The target is translation initiation factor 5A from the DPANN group of archaea.

Target sequence: MEVERKELKELKPGKLVVIDGEPCRVVDISISKPGKHGEAKARVSAVSLFSGKKKNILGPGDMRVDVPILIRKTAQVIALMGDRAQLMDMESYETYEEDIPEDMKGKLEAGQEVEVWEILGRRLISRVR

Starting binder sequence: QEVSEKAKKAFLQYVKENAESEEQYERYAKYVLDLIEENGFTFDEIVRFVGQMLGIEDIEALRKRVEELMNQ

Backbone model:
Amino acid sequence: MEVERKELKELKPGKLVVIDGEPCRVVDISISKPGKHGEAKARVSAVSLFSGKKKNILGPGDMRVDVPILIRKTAQVIALMGDRAQLMDMESYETYEEDIPEDMKGKLEAGQEVEVWEILGRRLISRVR
Amino acid sequence: QEVSEKAKKAFLQYVKENAESEEQYERYAKYVLDLIEENGFTFDEIVRFVGQMLGIEDIEALRKRVEELMNQ
């Protein structure tokens, strides 16, 4: 599984983190001051890239978490098939199908190039190039 | 392409309209500014991020509102 280990407190909004086996984008972080005998605690809120569900991690700021390795590829839209698109990787010429993100429905056209994220063994169309 | 100054102001106004408190607005505004200025997020990436941060399900309504604010 391709991940990098980081401390919980190092996460910043916009960055990625693995929660419950899912890649999530950090949308909020708060770090409490240490108590008399305690260490700083960090609370990280993130949104799953695939399910859209909000998730939280609470723990010591130096707790280790997994940051997924992100691979960015360019693909060409070959065909639109309802809520899915047929894509061709522009490096390997492999074709595959992937879900069209909700915010891109109606905006993709055959022939366009898109950026595709490969993350934790899954694919996600991230933007039109 | 850089997010324009008009777009930046519009995103901050949108966050202000949808924040639950002044404290949340100040914190979220800083996140948006950092992503624009230090991380080079595009307009569409900021739209998506703001929607996720604020729990907005209708991303197209968000985008339209931001574009509307840009033209005020």
């Amino acid at each position: 599984m391709e991940v990098e280990r980081k401390e919980l407190k190092e996460l910043k909004p916009g960055k990625l983190v693995v929660i419950d086996g899912e890649p999530c984008r950090v949308v909020d972080i708060s770090i409490s001051k240490p108590g008399k005998h305690g260490e700083a605690k960090a609370r990280v809120s993130a949104v799953s890239l695939f399910s859209g569900k909000k998730k939280n991690i609470l723990g010591p700021g130096d707790m280790r978490v997994d940051v997924p390795i992100l691979i960015r590829k360019t693909a060409q839209v070959i065909a639109l098939m309802g809520d899915r698109a047929q894509l061709m990787d522009m490096e390997s010429y492999e074709t595959y199908e992937e879900d069209i993100p909700e915010d891109m429905k109606g905006k993709l056209e055959a022939g366009q190039e898109v950026e595709v994220w490969e993350i934790l063994g899954r694919r996600l169309i991230s933007r039109v190039r | 392409q850089e997010v324009s100054e008009k777009a930046k102001k519009a995103f901050l106004q949108y966050v202000k309209e949808n924040a639950e408190s002044e404290e949340q607005y100040e914190r979220y505004a800083k996140y948006v500014l950092d992503l624009i200025e230090e991380n080079g997020f595009t307009f569409d990436e900021i739209v998506r991020f703001v929607g996720q941060m604020l729990g907005i399900e209708d991303i197209e309504a968000l985008r339209k509102r931001v574009e509307e604010l840009m033209n005020q």

All structures are models, and every statement about binding is a prediction drawn from them rather than a measurement.

The first variant carries L35N in binder helix 2, where the leucine grazes target P13 and G14. Compared with the starting design, it produces looser predicted binding. No reliable bound arrangement emerges, which suggests that a small polar amide is a poor substitute for leucine at this largely nonpolar spot.

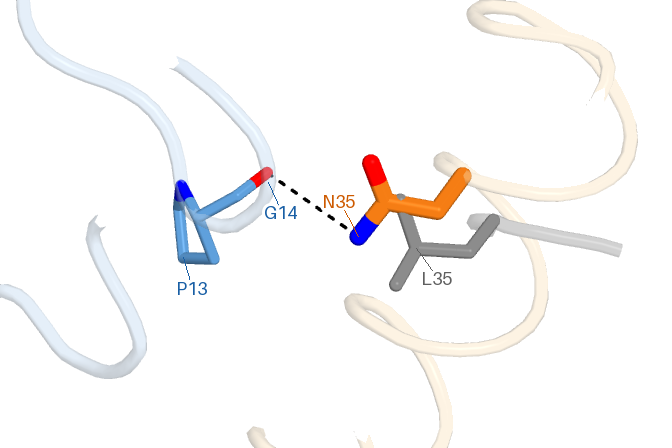
L35N beside target P13 and G14, with the old side chain in gray, the new one in orange and target residues in blue. In every panel, a dashed line is a polar contact in that particular model; only those that persist from model to model count as bonds in the text.

Binder Q52, in helix 3, hydrogen-bonds to target R25 and rests against V47. When Q52R is introduced into the starting design, predicted binding is weakened. The complex cannot be modeled with confidence, plausibly because the new positive charge is repelled by target R25.

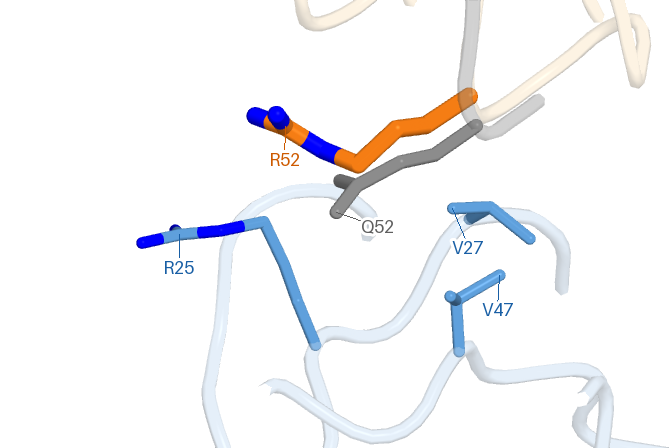
Q52R with target R25, V27 and V47.

In helix 4, binder R63 lies close to another positive side chain, target K107. With R63L in place, the target is predicted to be engaged far better than by the starting design. The leucine makes no lasting target contact, and this model lacks both the hydrogen bond from binder Q52 to target R25 and the salt bridge from binder E60 to target K107. The gain therefore probably comes from relieving charge repulsion. R63L is carried forward.

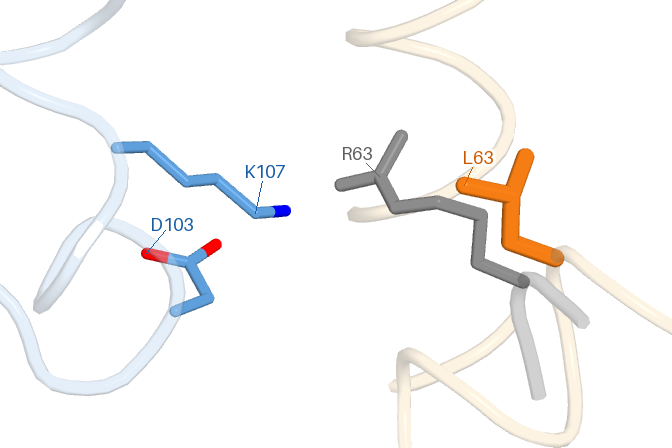
R63L with target D103 and K107.

R27H replaces a helix 2 arginine that forms a salt bridge with target D28. This variant is predicted to underperform the best design so far by a wide margin. Its placement on the target is uncertain. Histidine is shorter and mostly uncharged, so it presumably cannot maintain the ion pair.

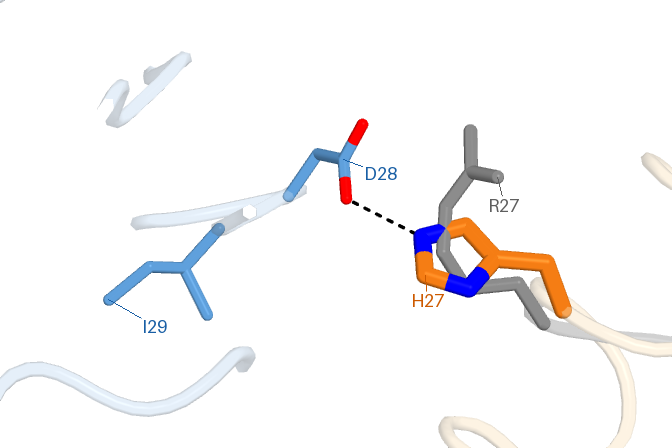
R27H with target D28 and I29.

Q52M alters the binder glutamine that now contacts only target V47. The predicted outcome for engagement of the target is an improvement. Methionine lies against both R25 and V47 of the target. A flexible, uncharged side chain can cover the valine and the aliphatic stem of R25, likely without the repulsion that arginine would bring. Q52M is retained.

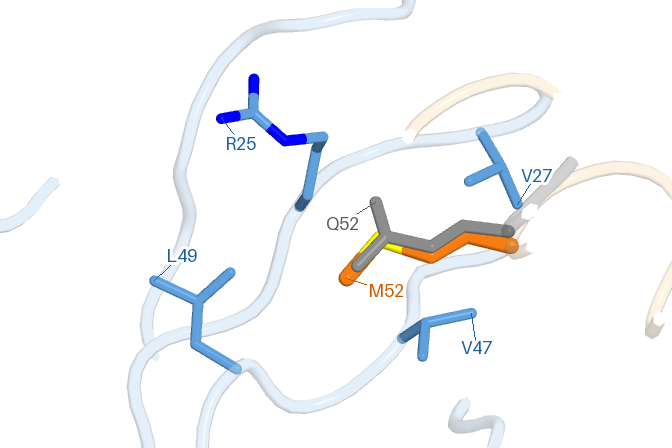
Q52M with target R25, V27, V47 and L49.

Binder L35, which at this stage sits against target G14, is next changed by L35I. Compared with the best design so far, this produces much looser predicted binding. Isoleucine still touches G14, while binder E45 gains a salt bridge with target R72 but also approaches the like-charged E115. These contacts do not readily explain so large a loss, although a β-branched side chain may fit the helix less well.

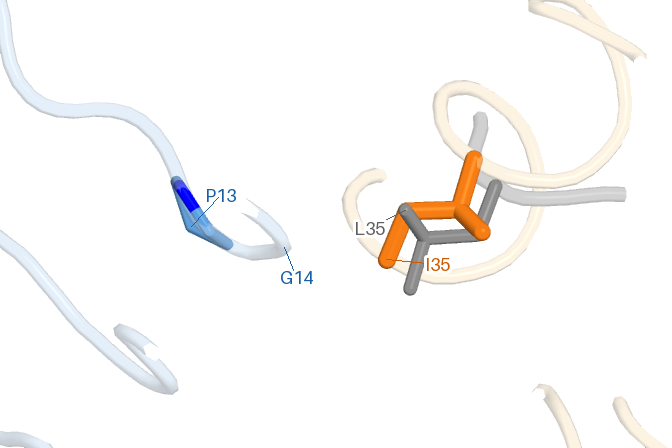
L35I with target P13 and G14.

Binder R48, in helix 3, forms a salt bridge with target D103 and a hydrogen bond to the backbone of S126. When R48M is introduced, predicted binding is greatly weakened. Methionine only brushes D103. It offers neither a charge nor a hydrogen-bond donor, which probably accounts for the loss.

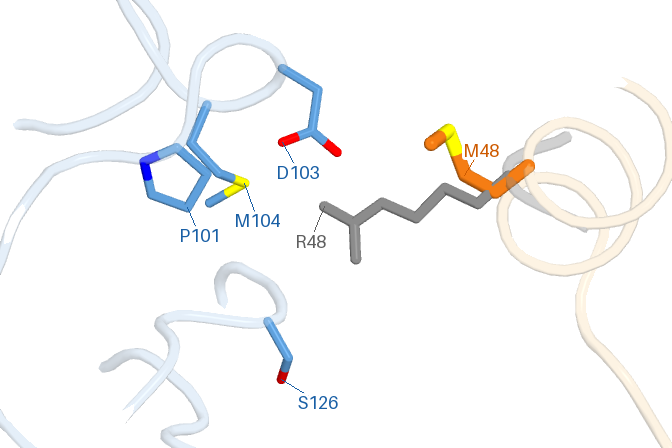
R48M with target P101, D103, M104 and S126.

F41W and T42E are made together in the binder loop before helix 3, where F41 leans on target R25 and T42 has no persistent target contact. With both in place, the target is predicted to be engaged better than by the best design so far. The tryptophan covers target G14 as well as R25, and binder E42 and D44 each gain a salt bridge with target R127. The broader ring and the added charge pairing may both help, but their contributions cannot be separated. Both substitutions are kept.

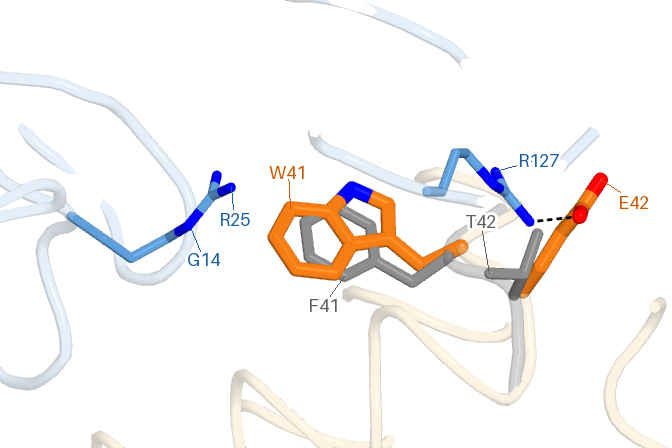
F41W and T42E with target G14, R25 and R127.

The next variant combines E42F, at the glutamate paired with target R127, and M53G, at the helix 3 methionine that contacts target V27. It is predicted to fall far short of the best design so far, and it yields no dependable model of the complex. Phenylalanine cannot form the salt bridge, while glycine removes a nonpolar side chain and may destabilize the helix. Either or both could be responsible.

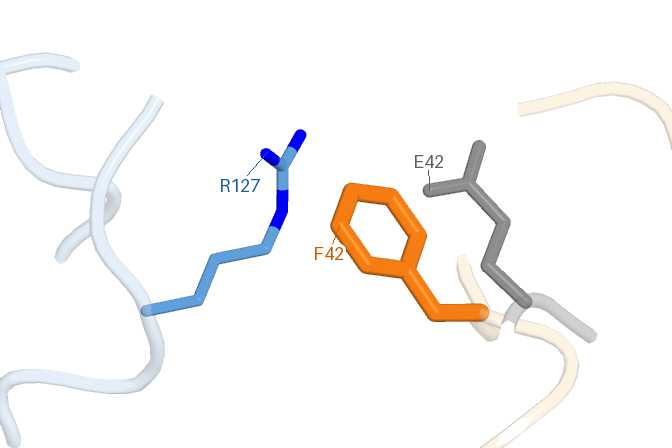
E42F with target R127.

E20K reverses the charge of a binder loop residue that has no regular contact with the target. The predicted outcome is essentially no change. The lysine also stays clear of the target, so charge here seems to matter little. The substitution is not adopted.

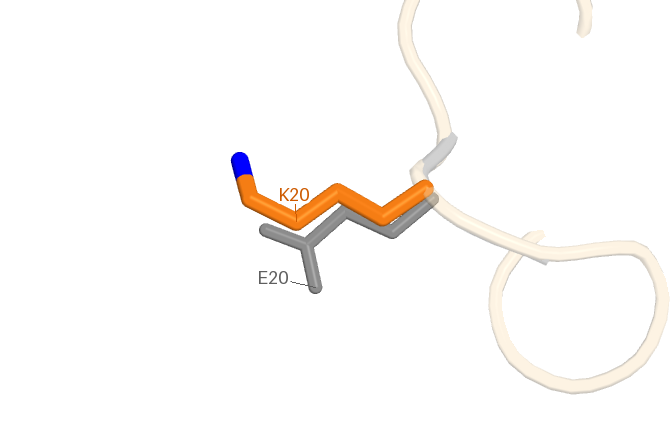
E20K, with no target residue near enough to be drawn.

Binder I59, in helix 4, rests against target D103. I59N, when compared with the best design so far, produces about equivalent predicted binding. Asparagine keeps the contact and adds a hydrogen bond to D103, whose benefit may be offset by the cost of shedding water from polar groups. Isoleucine is retained.

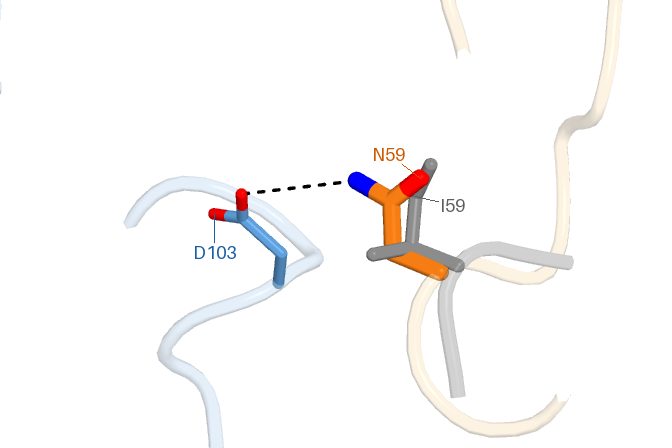
I59N with target D103.

L35F places an aromatic ring where the binder leucine now lightly touches target P13 and G14. When it is introduced, predicted binding is weakened. Phenylalanine reaches target G14 and R25, and binder E38 and E45 gain salt bridges with target K15 and R72, respectively. However, binder W41 loses its contacts with G14 and R25, and binder D44 its salt bridge with target R127. The ring appears to displace the tryptophan from the same patch.

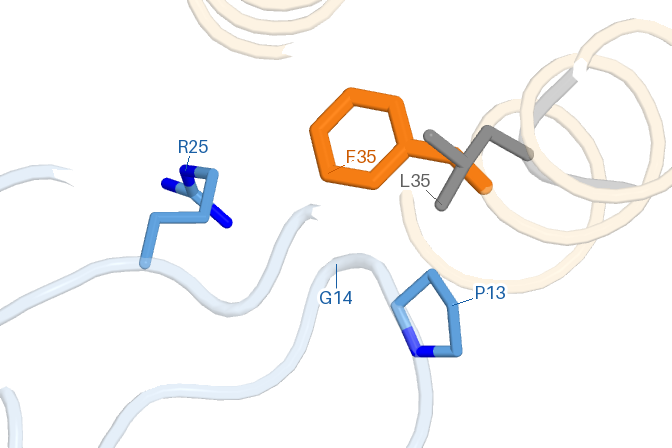
L35F with target P13, G14 and R25.

Binder Y31, in helix 2, lies against target P13 and D28 and hydrogen-bonds to D28 and the backbone of I29. With Y31W in place, the target is predicted to be engaged less well than by the best design so far. Tryptophan touches all three residues but makes neither hydrogen bond, and binder F49 loses contact with target G14. A larger ring apparently does not compensate for the missing hydroxyl.

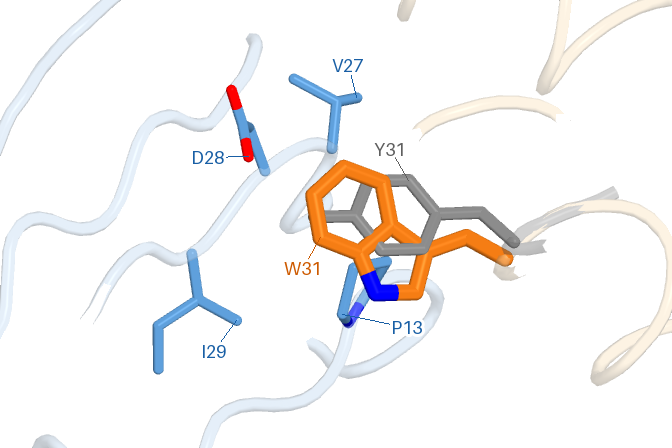
Y31W with target P13, V27, D28 and I29.

Y31R exchanges the same tyrosine, with its ring contacts and hydrogen bonds, for a flexible cation. The variant is predicted to underperform the best design so far substantially, and its binding mode is unresolved. Although arginine could in principle pair with target D28, the site seems to need a ring and a hydroxyl together.

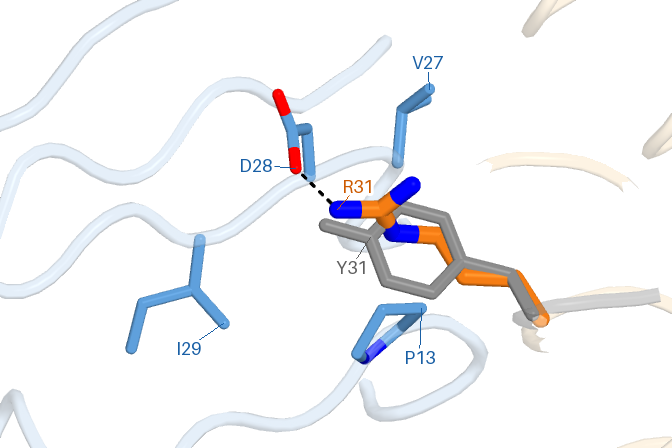
Y31R with target P13, V27, D28 and I29.

F49V changes the helix 3 phenylalanine that nestles among target P13, G14, R25 and V27. The predicted outcome for engagement of the target is a large loss. The binder finds no well-defined position, probably because valine is too short to fill the space the ring occupied.

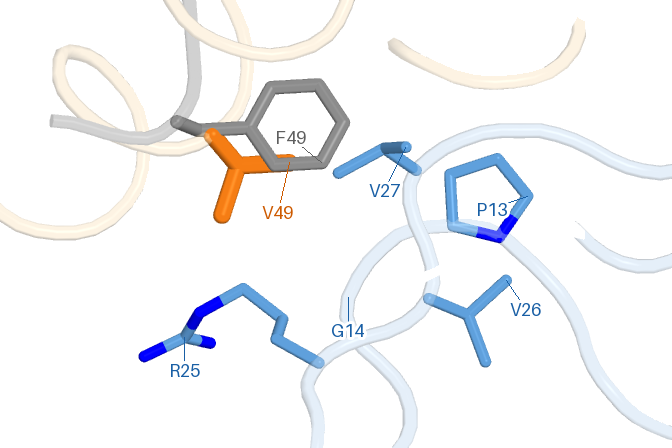
F49V with target P13, G14, R25, V26 and V27.

R48E reverses the charge of the binder arginine that binds target D103 and the S126 backbone. Compared with the best design so far, it produces looser predicted binding. The glutamate instead contacts target W117, and binder E42 loses its salt bridge with target R127. As with methionine, losing the arginine's polar interactions is the likely cause, though the contacts do not show why charge reversal costs less.

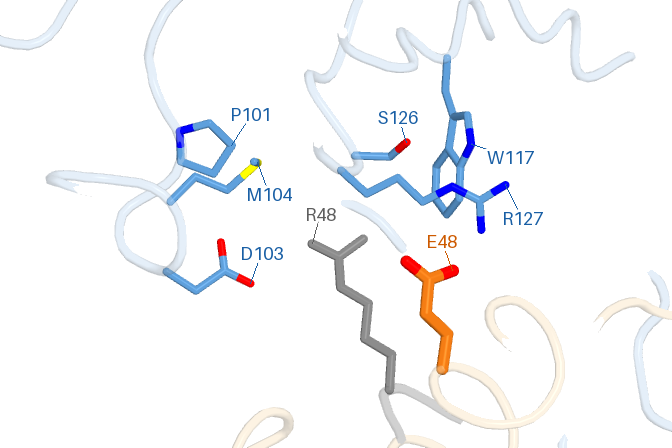
R48E with target P101, D103, M104, W117, S126 and R127.

F49W enlarges the binder ring that meets target P13, G14, R25 and V27. When it is introduced, predicted binding is sharply weakened. No credible complex is obtained, which suggests that the site lacks room for the bulkier indole.

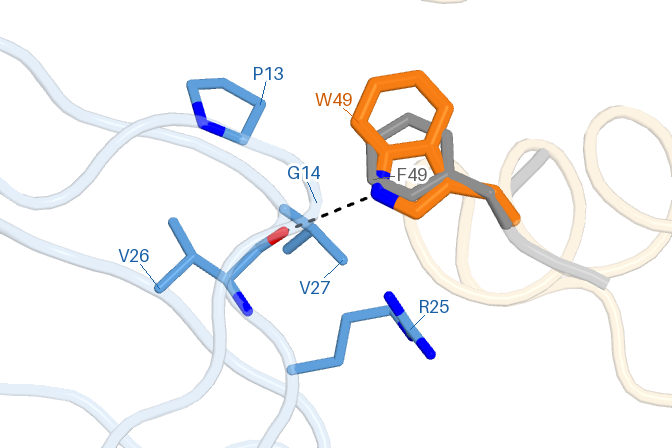
F49W with target P13, G14, R25, V26 and V27.

F49Q substitutes a polar amide for that phenylalanine in the same target site. With it in place, the target is predicted to be engaged far worse than by the best design so far. The bound geometry is again uncertain. Taken with valine and tryptophan, this result implies a need for both the size and the nonpolar face of a phenyl ring.

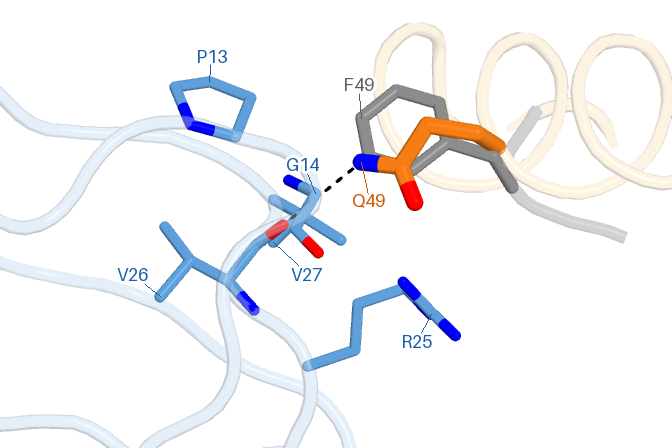
F49Q with target P13, G14, R25, V26 and V27.

The best design overall carries F41W, T42E, Q52M and R63L. Its interface is modeled with confidence, and it is predicted to bind far better than the starting design.

Final binder sequence: QEVSEKAKKAFLQYVKENAESEEQYERYAKYVLDLIEENGWEFDEIVRFVGMMLGIEDIEALLKRVEELMNQ

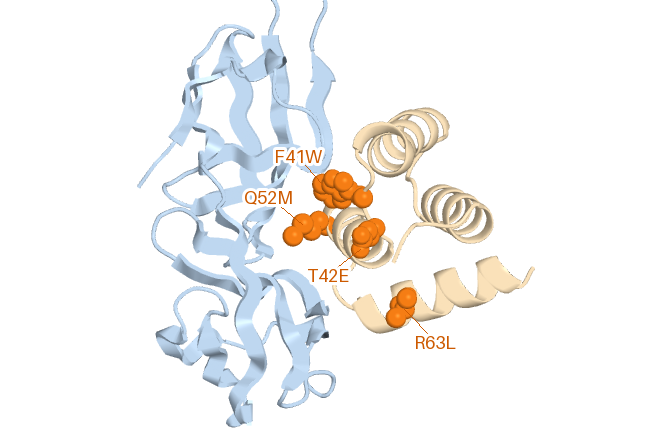
The final complex, with the target in pale blue, the binder in pale orange and side chains that differ from the start as orange spheres.

The predictions favor a binder that covers the target surface formed by P13, G14, R25, V27 and V47 with closely fitted nonpolar side chains. These are phenylalanine at binder position 49, methionine at 52 and leucine at the edge at 35, with W41 and M53 also contributing contacts, though neither was tested alone. Tyrosine is preferred at binder position 31, where it supplies both a ring and hydrogen bonds to target D28 and I29.

Around this core, the models favor complementary charges. Binder R27 pairs with target D28, and binder R48 with target D103 while also bonding to the S126 backbone. In the final model, binder E42, D44 and E45 pair with target R127, and binder E60 with target K107. Binder positions 20 and 59 tolerate the substitutions tried. The predictions argue against positive charge at binder positions 52 and 63, near target R25 and K107, against removing either anchoring arginine, and against changing the size, shape or polarity of binder residues 31, 35 and 49.